Editing a nanobody against a RelE/StbE family toxin

The target is a RelE/StbE family addiction module toxin from Enterocloster: MDYKLHITEQAVEQLDWIISYLVSNLKNPTAARKLLSEIEIIYSYLESDPHIYPQCDDPFLRTKGYHKATVNHFQYVILFLIDDKSRTVYISGLFHEKENYGQKL

The starting binder is a nanobody: QVQLQESGGGLVQAGGSLRLSCAASGYSFGLYRMGWYRQAPGKEREFVAAIFFGILTEYADSVKGRFTISRDNAKNTVYLQMNSLKPEDTAVYYCAAERLFSSGLKYWGQGTQVTVSS

The predicted pose of the binder on its target:
């Protein structure tokens, strides 16, 4: 049985900001569409087997159970929690890889 | 639950213009791809245009350059500006909202008739 995705309001808002930046500021809708395509691929894998993605290296985030998926060709990471009992993946945020995202969770 | 209400349809002569509106209740941003589809009598419903993240747009080849989709976030309303209308654009036009990153959850409006006479 596949996992259900729960996308948090923060993750939705972060993606909206990034897409707007790529299209409006950088004038690059092609990159925005590619970013969305790569995120859709990751979400598809999360639905079938979220455990293919590693836990975060940061001890604070790892203790809380966070995993991360790197968005291919971009400097963004998706942080998520897995609840195997309910078979639900909680998409917690979408961050730049150099952000201090432990403080934002 | 998303509820959608179309307006702005009518009868127009070929070469004319119409603007369709789709008011969405209870939701202004986020995970929805908002779009327009159309269905002529005896034909399958076909994609016309879509907008998501308020800024990314998609168009069917048959309407590119003539139709423009846009969104007014303050009014939670999506528009379809239809210019240079042709008799083959005659159809019932449906507004749709599709939740991104989810399996198949789509909401439809009731439809508005557009008739283009020669």
């Amino acid at each position: 049985m596949d996992y259900k995705l729960h996308i948090t309001e923060q993750a939705v808002e972060q993606l909206d900001w990034i897409i707007s930046y790529l299209v409006s500021n950088l004038k690059n809708p092609t990159a925005a569409r590619k970013l969305l395509s790569e995120i859709e691929i990751i979400y598809s894998y999360l639905e079938s087997d979220p455990h293919i993605y590693p836990q975060c290296d940061d001890p604070f985030l790892r203790t809380k159970g966070y995993h991360k998926a790197t968005v291919n060709h971009f400097q963004y990471v998706i942080l998520f929690l897995i609840d195997d009992k309910s078979r639900t993946v909680y998409i917690s945020g979408l961050f730049h890889e150099k952000e201090n995202y432990g403080q934002k969770l | 639950q998303v509820q959608l209400q179309e307006s702005g349809g009518g009868l127009v002569q070929a070469g004319g213009s119409l603007r369709l509106s789709c008011a969405a209740s209870g939701y202004s941003f986020g995970l929805y791809r908002m779009g327009w589809y159309r269905q002529a009598p005896g034909k399958e419903r076909e994609f016309v245009a879509a907008i998501f993240f308020g800024i990314l747009t998609e168009y069917a080849d048959s309407v590119k350059g003539r139709f423009t989709i846009s969104r007014d976030n303050a009014k939670n309303t999506v528009y379809l500006q239809m210019n240079s209308l042709k008799p083959e654009d005659t159809a019932v036009y449906y507004c749709a909202a599709e939740r991104l990153f989810s399996s198949g959850l789509k909401y439809w409006g009731q439809g508005t008739q557009v008739t283009v006479s020669s």

The site is mostly helical. Hydrophobic target residues such as Leu15, Ile19 and Leu36 lie alongside polar ones such as Asp16, Ser20 and Arg33, facing the nanobody's binding loops, CDR1 to CDR3. Numbering runs sequentially along each chain, without an antibody scheme.

All structures and binding changes here are computational predictions, not observations. Each round edits the parent, the best nanobody so far, and only a higher-ranking variant replaces it.

Problem: In CDR2, Phe53 touches target Leu15, Asp16, Ile19 and Leu36, while Thr57 makes a backbone hydrogen bond to target Arg33. What does tyrosine in place of each do?

Solution: The variant ranks lower. It has no reliable pose, so contacts cannot explain why.

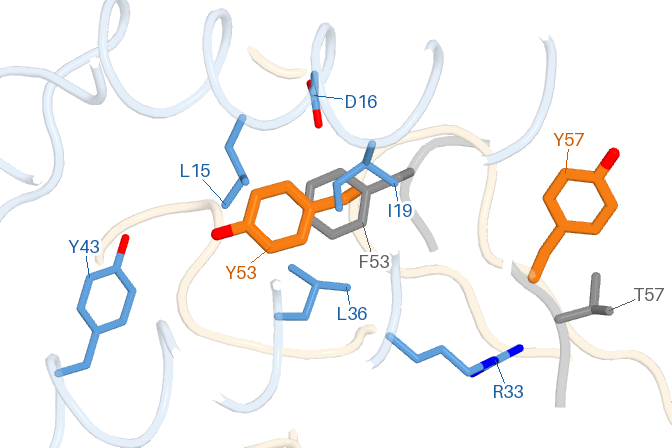
Tyrosines in place of Phe53 and Thr57 near target Leu15 and Arg33, with old side chains gray, new ones orange and target residues blue. Only one of the repeated predictions is pictured each time, with dashes for its possible hydrogen bonds; a bond that most other predictions lack is treated as absent in the text.

Problem: Neither Gly54 in CDR2 nor Leu105 in CDR3 steadily touches the target. What about threonine in place of Gly54 and glycine in place of Leu105?

Solution: Computed binding goes up, and both edits carry forward. Thr54 forms hydrogen bonds, including a backbone bond, with target Asp16. Gly105 makes no steady contact, so threonine is the likelier cause.

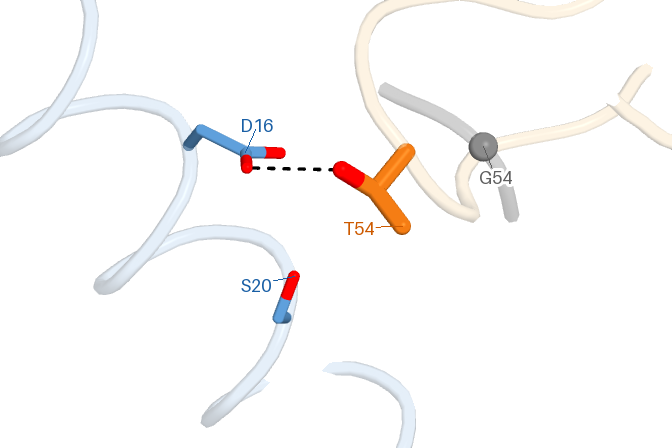
Threonine in place of Gly54, near target Asp16 and Ser20.

Problem: With Thr54 bonded to target Asp16, what happens when glycine returns in its place?

Solution: This is a poorer predicted binder, so Thr54 stays. The bonds to Asp16 vanish, and since Gly105 remains, this round isolates threonine's benefit.

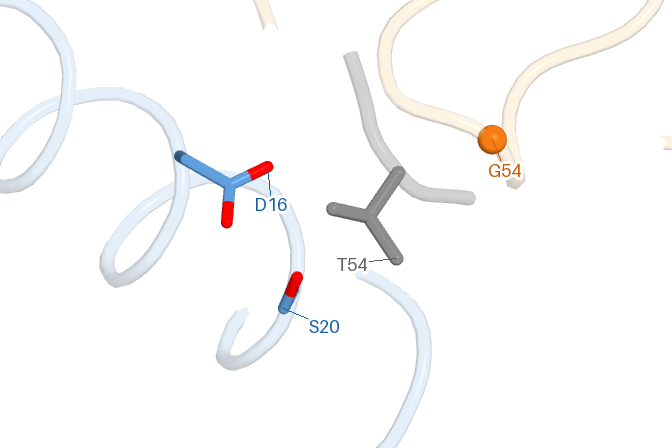
Glycine in place of Thr54, near target Asp16 and Ser20.

Problem: Phe52 in CDR2 rests on target Leu36, and Leu100 in CDR3 grazes target Glu40. How do histidine in place of Phe52 and proline in place of Leu100 fare?

Solution: The pair scores far below the parent, with no dependable pose. Histidine's polarity or proline's backbone constraint could be responsible.

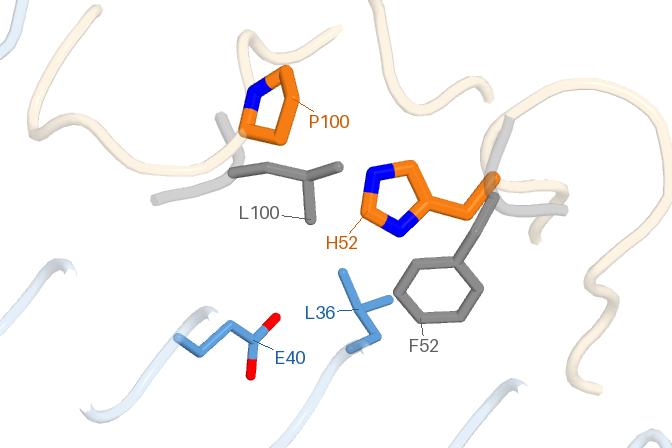
Histidine in place of Phe52 and proline in place of Leu100, near target Leu36 and Glu40.

Problem: Ile55 in CDR2 lies against target Ser20 and Val23. What does threonine in its place do?

Solution: The variant is predicted to bind more tightly and becomes the parent. Thr55 keeps that packing and hydrogen-bonds to Ser20. With a hydroxyl and a methyl group, threonine probably suits this partly polar patch.

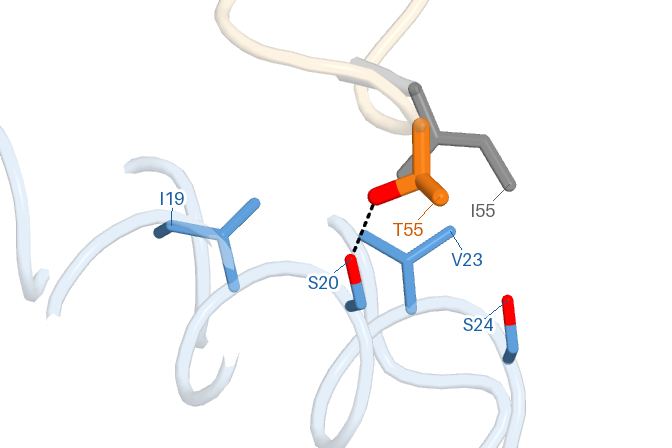
Threonine in place of Ile55, near target Ser20 and Val23.

Problem: Thr54 and Thr55 bond to target Asp16 and Ser20, respectively. What about valine in place of Thr54 and arginine in place of Thr55?

Solution: Computed binding goes down sharply. Val54 hardly reaches Asp16, and Arg55 packs without the Ser20 bond. Valine resembles threonine in shape, suggesting that the hydroxyl matters, though arginine's bulk may also hurt.

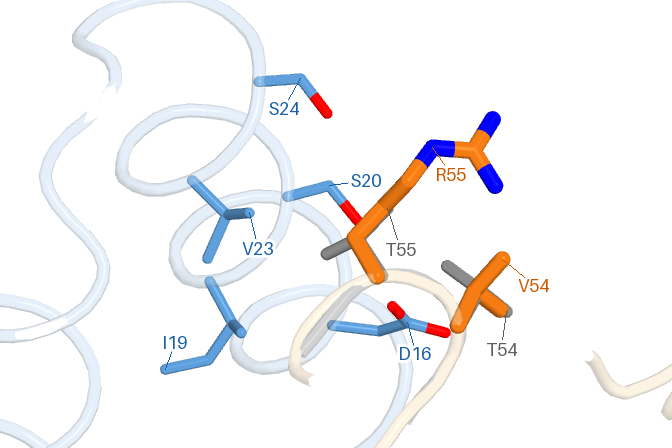
Valine in place of Thr54 and arginine in place of Thr55, near target Asp16 and Ser20.

Problem: Thr55 bonds to target Ser20, while neighboring Leu56 touches target Ile19, Val23, Pro29, Ala32 and Arg33. What follows from valine in place of Thr55 and isoleucine in place of Leu56?

Solution: The design ranks far lower. Val55 loses the hydrogen bond, and Ile56 touches only Ile19. Target Arg33 also loses its bond to binder Thr57 and its salt bridge with binder Glu58. Branching nearer the backbone may make isoleucine fit poorly.

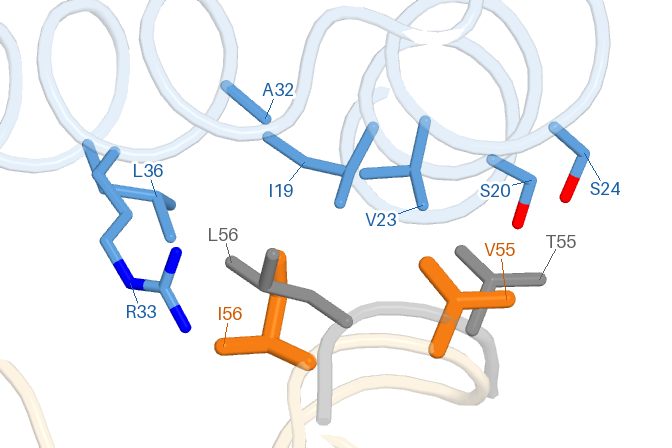
Valine in place of Thr55 and isoleucine in place of Leu56, near target Ile19, Ser20 and Arg33.

Problem: Phe53 meets target Leu15, Asp16 and Leu36, and Leu56 spans the patch between target Ile19 and Arg33. What does tyrosine in place of each do?

Solution: This is a much poorer predicted binder. Tyr56 hydrogen-bonds to Arg33, but the pose shifts and binder Thr55 bonds to target Asp16 instead of Ser20. The larger side chains may crowd the interface.

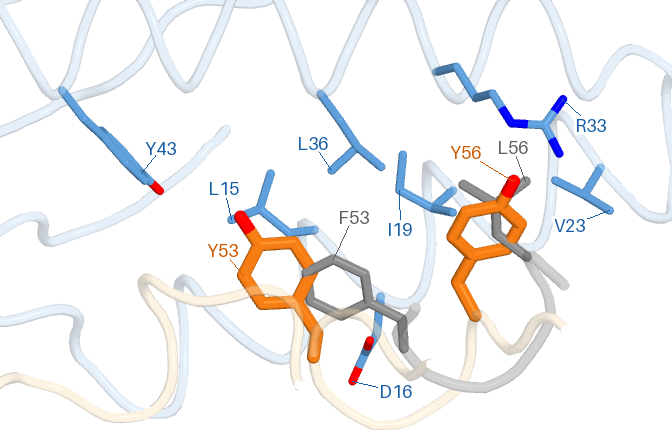
Tyrosines in place of Phe53 and Leu56, near target Leu15, Arg33 and Leu36.

Problem: Thr55 bonds to target Ser20, and Glu58 in CDR2 pairs with target Arg33. What about isoleucine in place of Thr55 and tyrosine in place of Glu58?

Solution: The variant scores far below the parent. Ile55 touches only target Val23, and Tyr58 leans on Arg33 without a salt bridge. Isoleucine already trailed threonine here, and losing the charge pair may add to the cost.

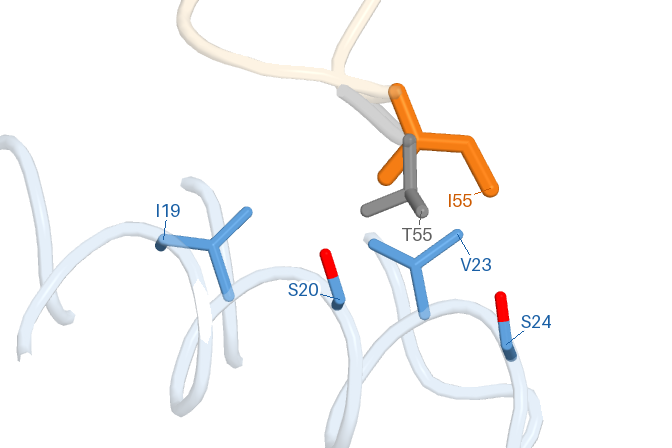
Isoleucine in place of Thr55, near target Ser20 and Val23.

Problem: Leu56 fills the patch beside target Arg33, to which Thr57 makes its backbone bond. How does phenylalanine in place of each fare?

Solution: Computed binding goes down steeply. Phe56 reaches target Leu36 but leaves Ile19 and Ala32, and Phe57 finds no steady partner. The backbone bonds to target Asp16 and Arg33 disappear, perhaps because the rings displace the loop.

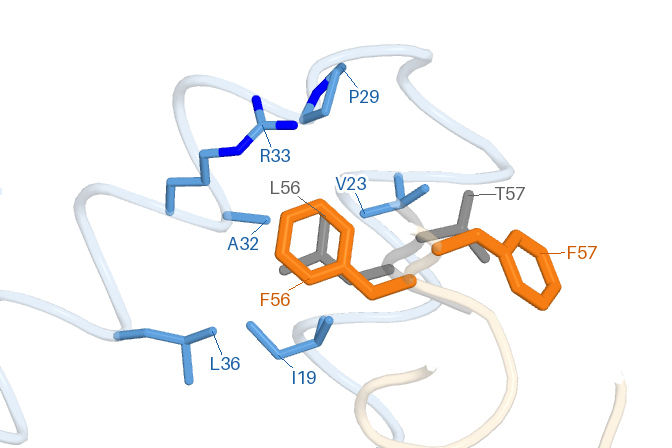
Phenylalanines in place of Leu56 and Thr57, near target Ile19, Arg33 and Leu36.

Problem: Phe52 touches target Leu36, and Leu56 covers target Ile19 and its neighbors. What about valine in place of Phe52 and glutamate in place of Leu56?

Solution: The design ranks far lower, and its pose is uncertain. Putting a charge against a largely hydrophobic patch is a plausible cause.

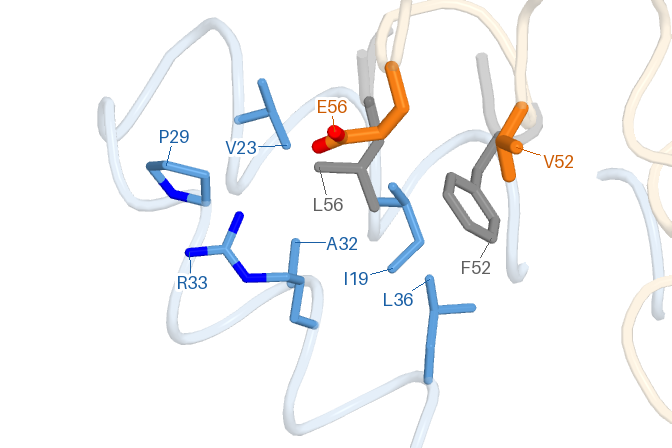
Valine in place of Phe52 and glutamate in place of Leu56, near target Ile19 and Leu36.

Problem: At those same contacts, what do histidine in place of Phe52 and asparagine in place of Leu56 do?

Solution: This variant is also predicted to bind much more weakly, with no trustworthy pose. Even uncharged polar groups may suit this surface poorly.

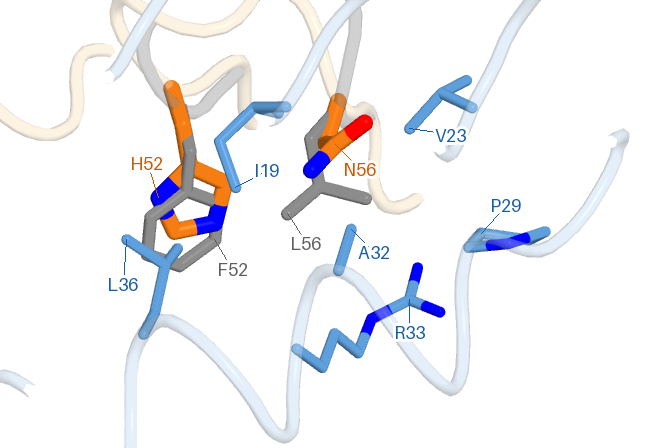
Histidine in place of Phe52 and asparagine in place of Leu56, overlaid on the parent's pose near target Ile19 and Leu36.

Problem: Gly30 in CDR1 brushes target Val12, while Phe52 rests on target Leu36. What about phenylalanine in place of Gly30 and valine in place of Phe52?

Solution: Computed binding is about unchanged, and the parent stays. Phe30 packs against Val12, Val52 scarcely reaches Leu36, and binder Glu58 loses its salt bridge. Gains and losses may cancel.

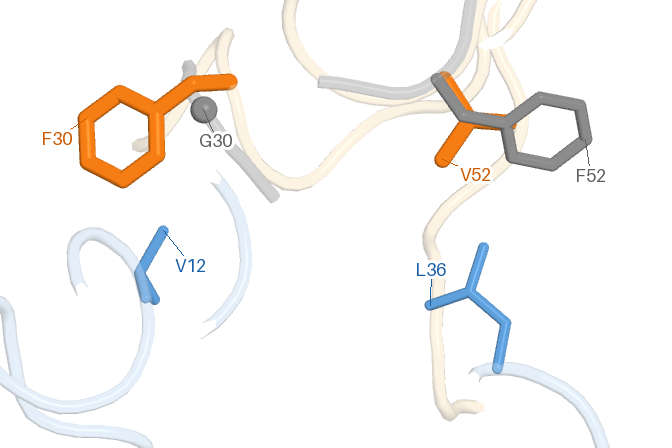
Phenylalanine in place of Gly30 and valine in place of Phe52, near target Val12 and Leu36.

Problem: Thr55 bonds to target Ser20, and Phe101 in CDR3 sits among target Ile7, Leu15, Ile39, Glu40 and Tyr43. How do alanine in place of Thr55 and leucine in place of Phe101 fare?

Solution: They score far below the parent. The pose moves, Ala55 lacks the hydrogen bond, and Leu101 touches only Glu40. Leucine may be too small to replace the ring, though either edit could contribute.

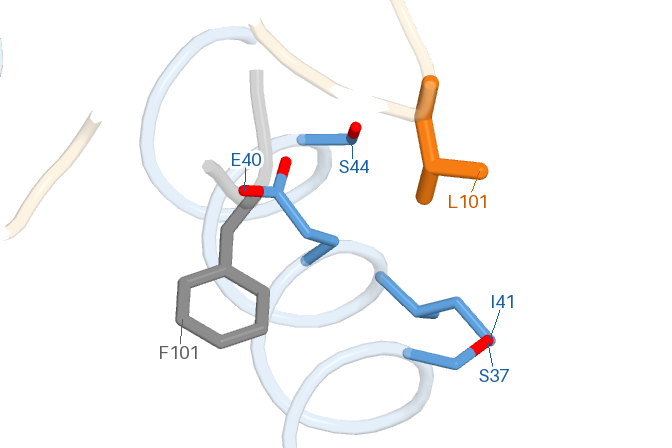
Leucine in place of Phe101 near target Glu40 and Ile41, with the parent overlaid on the new pose.

Problem: Gly30 only grazes target Val12, and Glu98 in CDR3 has no steady target contact. What about arginine in place of Gly30 and lysine in place of Glu98?

Solution: This is a better predicted binder, and both edits are kept. Arg30 lies against target Val12 and Asp16, forming a salt bridge with the latter, while Lys98 finds no steady partner. The bridge is a likely reason, but the edits are not tested separately.

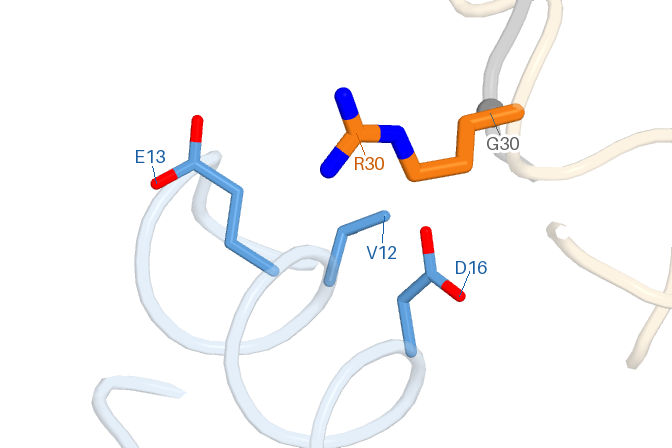
Arginine in place of Gly30, near target Val12, Glu13 and Asp16.

Problem: Phe53 now touches target Leu15 and Asp16. What does leucine in its place do?

Solution: The variant ranks about level, so Phe53 stays. Leu53 keeps those contacts and adds target Ile19, suggesting that an aromatic ring is optional here.

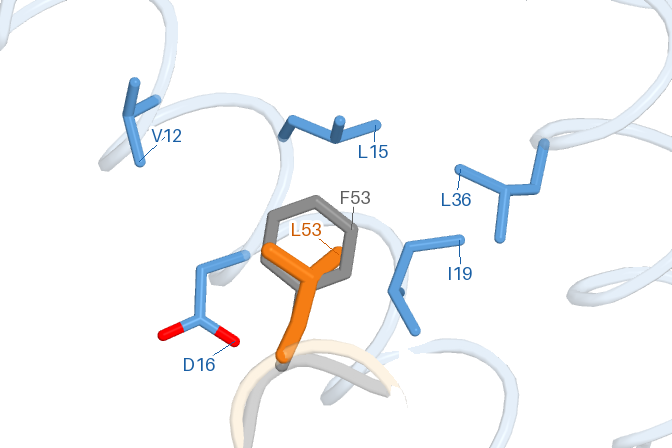
Leucine in place of Phe53, near target Leu15, Asp16 and Ile19.

Problem: Arg30 pairs with target Asp16, and Phe101 sits in its target cluster, which now includes Leu36. What about glycine in place of Arg30 and tyrosine in place of Phe101?

Solution: Computed binding goes down a long way. The salt bridge is gone, and Tyr101 touches only target Tyr43. Its hydroxyl may be hard to bury, compounding the loss of arginine.

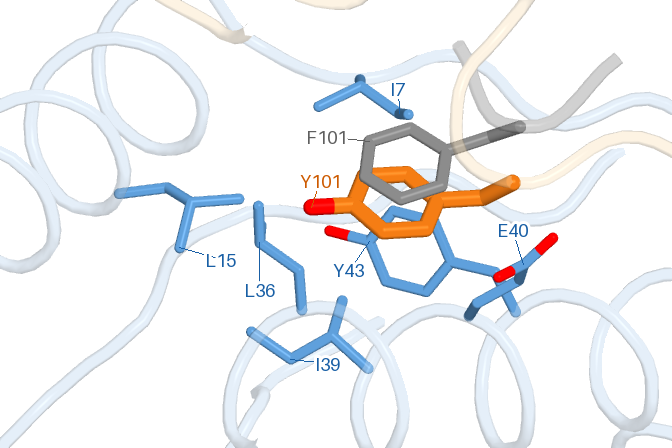
Tyrosine in place of Phe101, near target Ile7, Ile39 and Tyr43.

Problem: Leu31 in CDR1 touches target Ile7 and Val12, and Phe53 touches target Leu15 and Asp16. How does isoleucine in place of each fare?

Solution: The design ranks far lower. Ile53 keeps its partners, but Ile31 loses Ile7, and target Asp16 loses its salt bridge with binder Arg30 and backbone bond with binder Thr54. The altered branching may push these neighbors out of position.

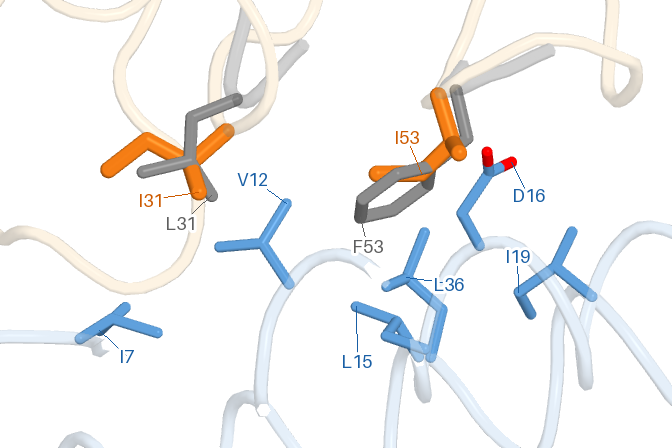
Isoleucines in place of Leu31 and Phe53, near target Ile7, Val12 and Asp16.

The best design carries Arg30, Thr54, Thr55, Lys98 and Gly105, ranks far higher than the start, and has a confidently predicted interface: QVQLQESGGGLVQAGGSLRLSCAASGYSFRLYRMGWYRQAPGKEREFVAAIFFTTLTEYADSVKGRFTISRDNAKNTVYLQMNSLKPEDTAVYYCAAKRLFSSGGKYWGQGTQVTVSS

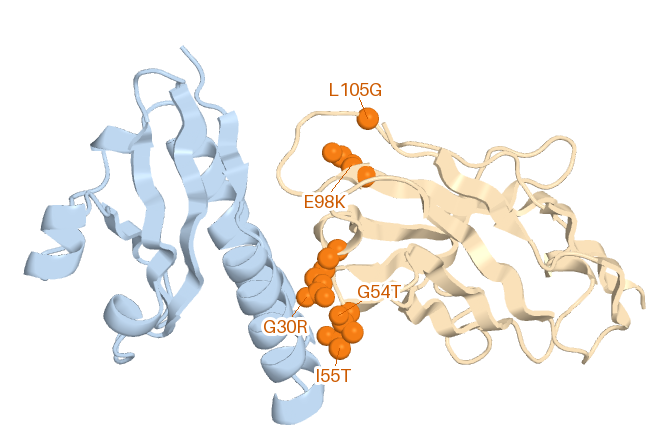
The final complex, with the target pale blue, the binder pale orange and side chains that differ from the start as orange spheres.

The predictions favor a binder that combines fitted hydrophobic packing with specific polar partners. Binder Phe101 reaches the cluster around target Leu15, Ile39 and Tyr43, binder Leu56 covers the patch around target Ile19 and Ala32, and binder Leu31 meets target Ile7 and Val12. Binder positions 52 and 53 appear to prefer hydrophobic side chains, with leucine matching phenylalanine at 53.

For polar contacts, the predictions favor threonines at binder positions 54 and 55, facing target Asp16 and Ser20, and each is supported by a single-edit comparison. Binder Arg30 probably helps at target Asp16, while binder Thr57 and Glu58 hold target Arg33. The predictions argue against removing the hydroxyls at 54 and 55, replacing Leu56 or Phe101 even with similar residues, or making 52 and 53 more polar, although most of these warnings rest on paired edits.